A nanobody against an OsmC family protein from Limosilactobacillus

A histidine at the end of a helix marks this site on the Limosilactobacillus OsmC family protein, offering a binder both a ring to lean on and backbone to hydrogen-bond with. A loop and a second helix, bearing acidic residues and another histidine, lie alongside. All structures and outcomes described here are computed predictions, not measurements.

Target sequence: MGDSEWAIKNQAREHTFMCDTIKSDGQETGPNPVEYLTGAVNSCVTMSAGMVIKSHQLAIKNFHLTTSATTKDLGHSQSIVTKMHLQVAMDTDLSKEEQQSFVDHVLAVSTVYQTVAKAVAMTVTIAE

Starting nanobody: EVQLVESGGGLVQAGGSLRLSCVASGISISGHIMAWYRQPPGNERDWVATITKRRTTYADSVKGRFTVSRDNAKNTLYLQMNSLEPEDTATYYCWDLKNRIWGQGTLVTVSS

Modelled complex:
């Protein structure tokens, strides 16, 4: 057991990270499992965006991604993530059509995004 | 069938010029983010230039010598290469970001 009743310590190679439940007093020691899932999507897409920008030397700065998930209660103590929404912001002189093509490409090469998209309804918007 | 076909490569003496063409078929490339890459013999593919609606950007090694342009009526992307150097020897490829496709490449050899 970690530092709280529900805290889970995870290790990936030499890296450790905490998973916990949401607590009313805000004293949880880490994100919950669904937050790790959205974080994995967010991280993979953001890393893919960085690679695409570098590969083509695109004039894009301050790429920012917020990913949120919607869960559905199935009953019998079961629930699933049914939807994820990705909100993308960037500083660029690309037209909106070019921004959409860039984002579509980034999503297509994002391993975690493509994997999650097989089970979860994904939506993506580009902020003004 | 969607494809990009590069042409215009060949043998040229140092200091010379070539114009490469990339003709698209099965798609329109008007307004697309497009790029030129090159692969020197025995080396990895290197970025050369990118064209968007508002700007064209170039690798430092080719800036001032190479110019990218687009003719929408002919559905063709061009690379004008001037003041060629032996280090410019490579197979040149065009790339369309929206459709995520490469051309087959055209070989440019610059002799000293």

Numbering runs sequentially along each chain, without an antibody scheme. Initially, the binder's framework residues Y37 and W47, CDR2 residue T50 and CDR3 residue W95 surround the first histidine, target H56. CDR3 also covers target S101, H105 and A108, while CDR1 and CDR2 reach target L94 and E98.

The first step, W95->L + L97->F in CDR3, is predicted to enhance affinity over the starting design. Binder W95 lay against target H56 and H105, whereas leucine only grazes H105. Binder position 97 trades target S101 for V52 and H56 while keeping H105. An aromatic ring thus still spans both histidines, perhaps from a better position. This design becomes the current lead.

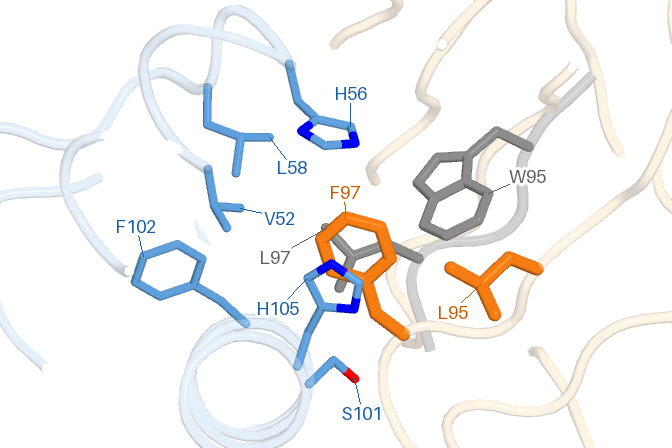
W95->L + L97->F near target V52, H56 and H105, with old side chains gray, new ones orange and target residues blue. In every panel, a dashed line is a polar contact in that particular model; the description keeps to bonds found in a majority of the models.

Under G31->S + F97->T, predicted binding is much worse. Serine in CDR1 gains a hydrogen bond to target E97, but threonine keeps only H56 of the phenylalanine's three target partners. The small side chain probably cannot span the histidines. The current lead stays.

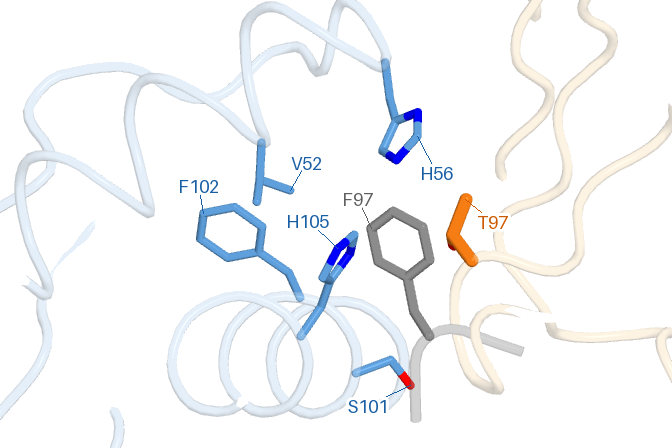
F97->T beside target V52, H56 and H105.

Introducing G31->L + R55->Y + L95->F + K98->G brings no real shift in modelled binding. Binder R55 and K98 give up salt bridges to target D93 and D104. In return, the tyrosine rests on target L58 and A59 and bonds to the A59 backbone, the leucine meets target E97 and the E98 backbone, and the phenylalanine reaches target H105. Gains may offset losses, and none of the four is kept.

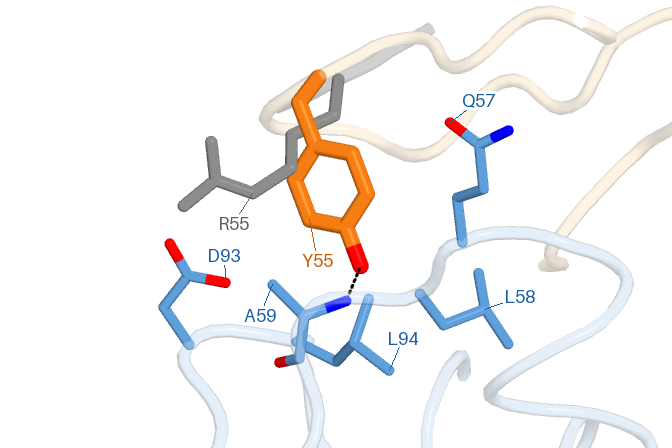
R55->Y beside target L58, A59 and D93.

With K98->H + R100->I, computed binding comes out about equal to that of the current lead, which is retained. Histidine stays against target S101 and replaces the salt bridge to D104 with a hydrogen bond. Isoleucine touches target A108 as arginine did. Neither positive charge in CDR3 appears essential here.

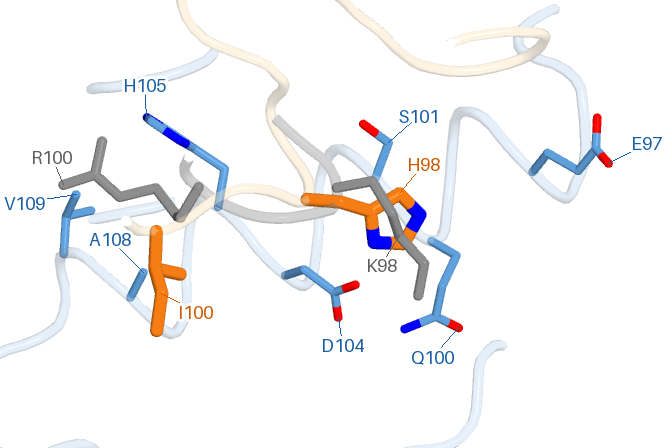
K98->H + R100->I near target S101, D104 and A108.

On substituting T50->N + K53->R + T57->N + R100->Q, predicted binding improves. Binder N50 takes over the hydrogen bond to the target H56 backbone from position 57, which still lies against target Q57. Binder position 53 keeps its main-chain bond to target E98. The glutamine retains target A108 and adds packing and a hydrogen bond with H105. Amides plausibly suit these polar partners, though no single substitution can be credited. All four enter the current lead.

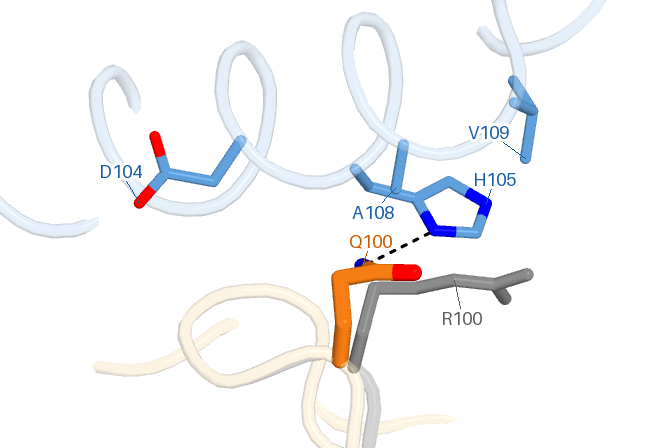
Binder R100->Q beside target H105 and A108.

G31->S + I33->V + N50->Q + F97->L, compared with the current lead, is predicted to reduce affinity sharply and is discarded. No reliable bound arrangement emerges. Binder I33 had contacted target E98, S101 and F102, and binder F97 target H56, S101 and H105. Shrinking both may loosen the interface, while the longer amide at position 50 may miss the target H56 backbone.

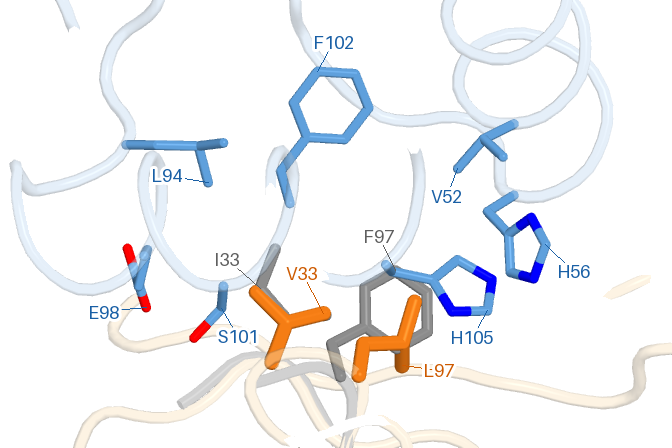
I33->V + F97->L, laid onto the earlier design's pose, near target H56, F102 and H105.

Under T52->V + R53->I + Y58->W + F97->V, binding is expected to be far worse, and the nanobody cannot be placed with confidence. In the current lead, which stands, the three CDR2 residues meet target L94, E98 and Q57 respectively. Losing the CDR3 ring is a plausible cause, but the CDR2 substitutions could matter as much.

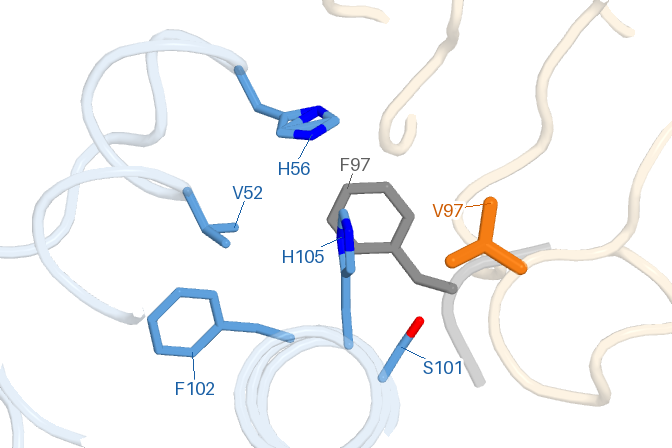
F97->V near target V52, H56 and H105.

Introduce N50->T + Q100->F and the result is no appreciable shift in predicted binding. Threonine loses the bond to the target H56 backbone. Phenylalanine loses the bond to target H105 but covers H105, A108 and V109, and CDR1 gains backbone hydrogen bonds to target E98 and S101. These additions may compensate, but the pair is not adopted.

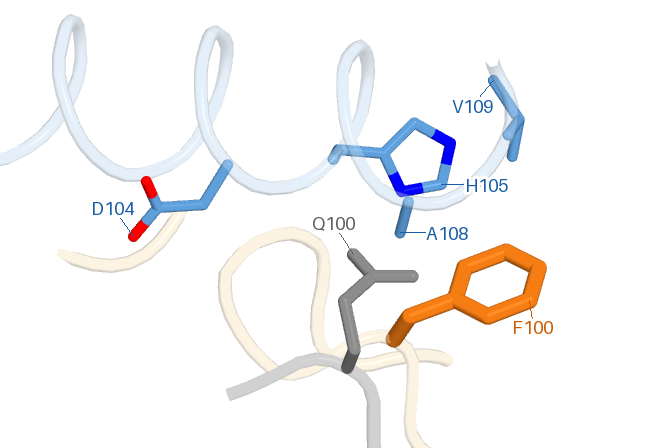
Binder Q100->F beside target H105, A108 and V109.

With T52->V + R53->I, modelled binding comes out much weaker than for the current lead, so this rejected pair is damaging even with binder F97 intact. Valine still touches target L94, and isoleucine keeps the backbone bond to target E98 and adds packing there. However, binder R54 and R55 lose their packing against target D93 and A59. The greasy, branched pair may distort the CDR2 turn, though the contacts hardly explain so large a drop.

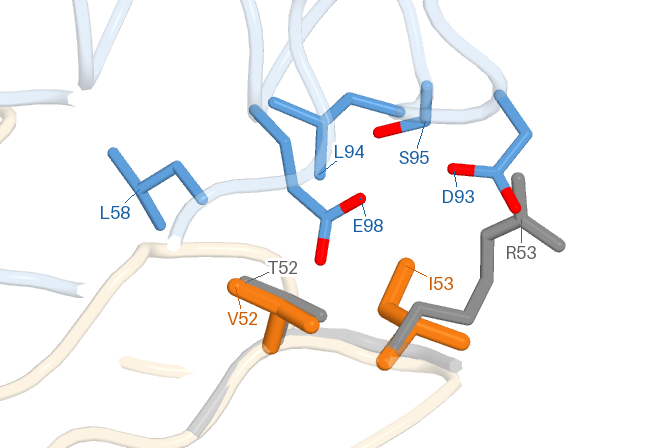
Binder T52->V + R53->I near target D93, L94 and E98.

As for R53->I + F97->V, predicted binding suffers heavily, leaving no dependable pose and the current lead unchanged. Isoleucine removes a positive charge near target E98, and valine removes the ring between the target histidines. Either loss could contribute.

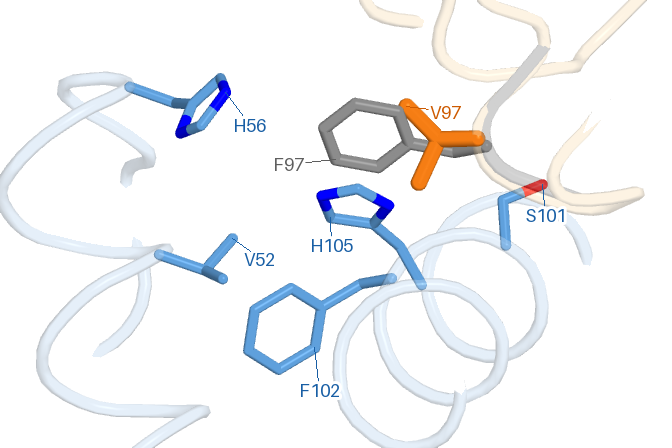
F97->V, laid onto the earlier design's pose, near target H56, S101 and H105.

N99->V + Q100->N is predicted to enhance affinity over the current lead. Binder position 99 has no lasting target contact before or after, and asparagine repeats the glutamine's contacts with target H105 and A108. The benefit may be indirect: binder G31 gains a backbone bond with target E98, and binder I33 reaches target L94 and exchanges packing on S101 for a main-chain hydrogen bond. Both substitutions are carried forward.

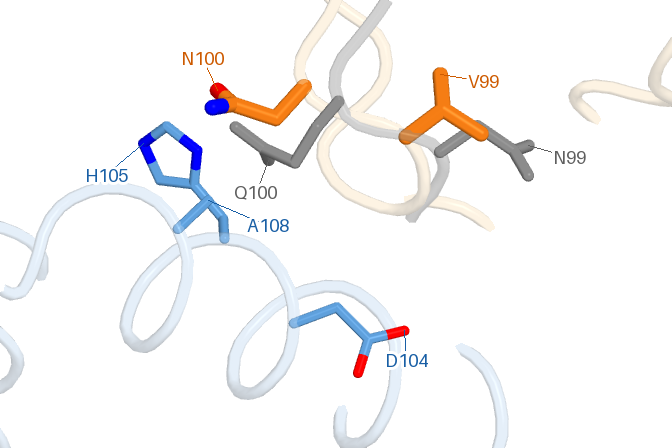
Binder N99->V + Q100->N near target D104, H105 and A108.

Under G31->T + N50->D + R53->F + K98->Y, computed binding is far worse, with no trustworthy placement, and the set is dropped. Binder G31 and R53 had bonded through their backbones to target E98, binder N50 to the target H56 backbone, and binder K98 had paired with target D104. Removing two positive charges and adding a negative one probably suits this acidic surface poorly.

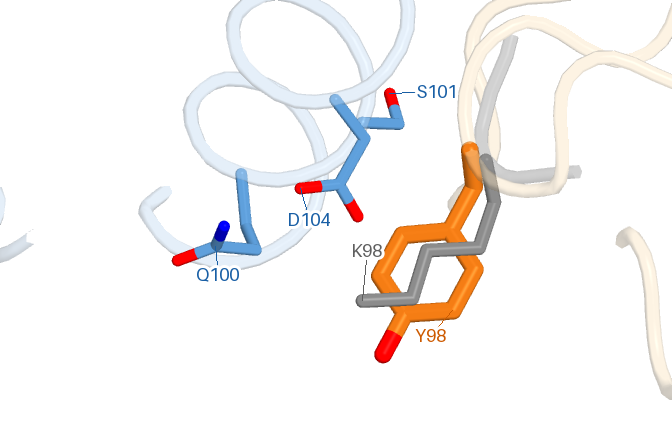
K98->Y, laid onto the earlier design's pose, near target Q100, S101 and D104.

Introducing G31->D + N100->F gives a steep decline in predicted binding, and neither is kept. The nanobody adopts a different pose. Position 31 loses its bond to target E98, and position 100 leaves target A108 to lie among H56, F102 and H105. Since phenylalanine was tolerated there earlier, repulsion of the aspartate by target E97 and E98 is a reasonable suspicion.

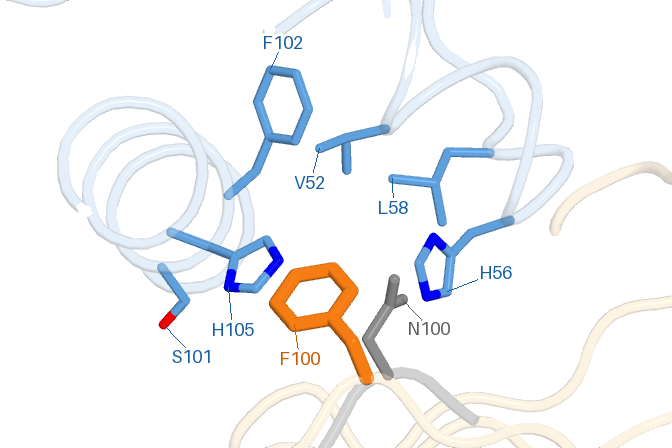
N100->F, with the old binder laid onto the new pose, near target H56, F102 and H105.

With R55->I + N57->S, binding is expected to be weaker than for the current lead, which remains. Isoleucine forfeits the salt bridge to target D93 and the contact with A59. Serine only brushes target Q57, whose backbone the asparagine had bonded, and binder N50 loses its bond to target H56. CDR2 seems to loosen as a whole.

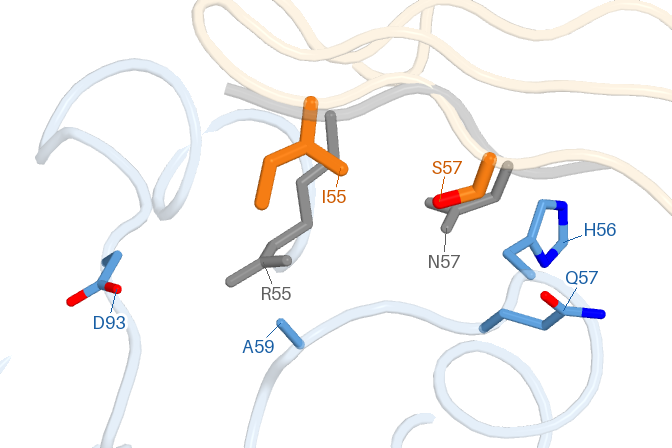
R55->I + N57->S near target Q57, A59 and D93.

On substituting G31->A + R55->T + N57->D + L95->I, modelled binding suffers greatly, and the current lead holds. Alanine touches target E97 in place of the backbone bond to E98. Threonine loses the target D93 salt bridge, and aspartate, lacking an amide donor, loses the bond to the target Q57 backbone. Isoleucine, like leucine, scarcely reaches target H105. The lost polar links probably add up.

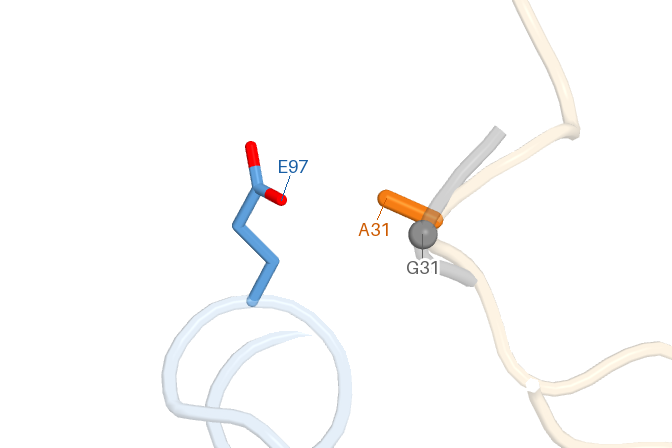
G31->A beside target E97.

R54->F + L95->I is predicted to reduce affinity severely, yields no credible complex and is set aside. Binder R54 had rested on target D93, a carboxylate that should suit arginine better than phenylalanine. Binder L95 made little contact, but branching nearer the backbone might disturb CDR3, so the cause is unresolved.

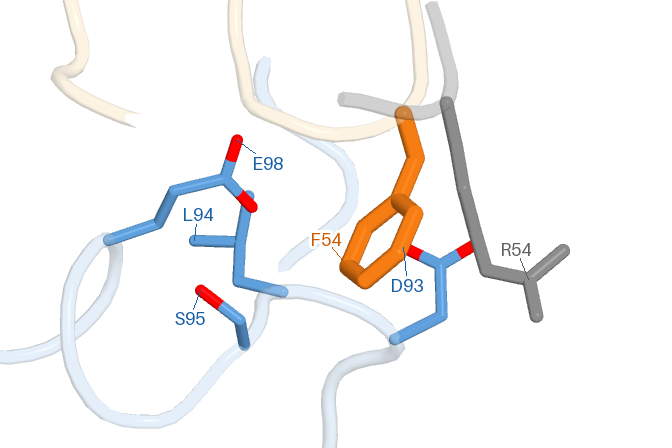
R54->F, laid onto the earlier design's pose, near target D93 and L94.

The best design carries T50->N + K53->R + T57->N + W95->L + L97->F + N99->V + R100->N. It is predicted to bind far better than the start, through a confidently modelled interface.

Final nanobody: EVQLVESGGGLVQAGGSLRLSCVASGISISGHIMAWYRQPPGNERDWVANITRRRTNYADSVKGRFTVSRDNAKNTLYLQMNSLEPEDTATYYCLDFKVNIWGQGTLVTVSS

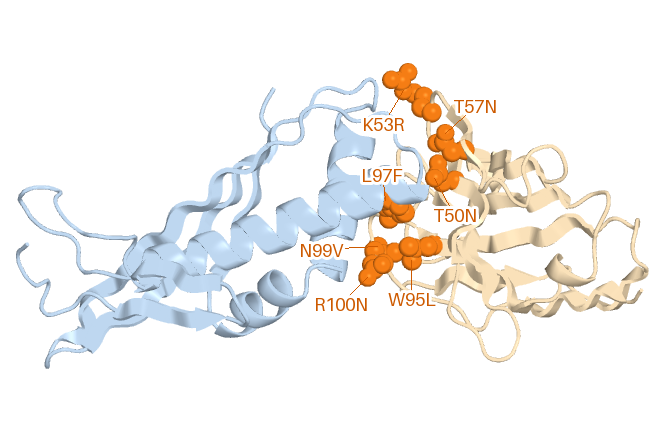
The whole final complex, with the target pale blue, the binder pale orange and side chains that differ from the start as orange spheres.

The predictions favor an aromatic ring at binder position 97, spanning target H56 and H105, with leucine at 95 and framework Y37 and W47 around target H56. In CDR2 they favor asparagines at 50 and 57 to bond with the target backbone, and arginines at 53 to 55 near target E98 and D93. Binder I33 supplies hydrophobic contact with target L94 and F102, binder K98 pairs with target D104, and a small amide at binder 100 bonds to target H105, although positions 98 and 100 tolerate some alternatives.

They disfavor smaller, nonaromatic residues at binder 97, hydrophobic replacements at 52 to 54, isoleucine at 95, added acidic residues, and loss of the R55 salt bridge without compensating contacts. Glycine is the safest choice at binder 31, though leucine is tolerated in one combination. Because every step combines substitutions, each of these preferences remains an inference.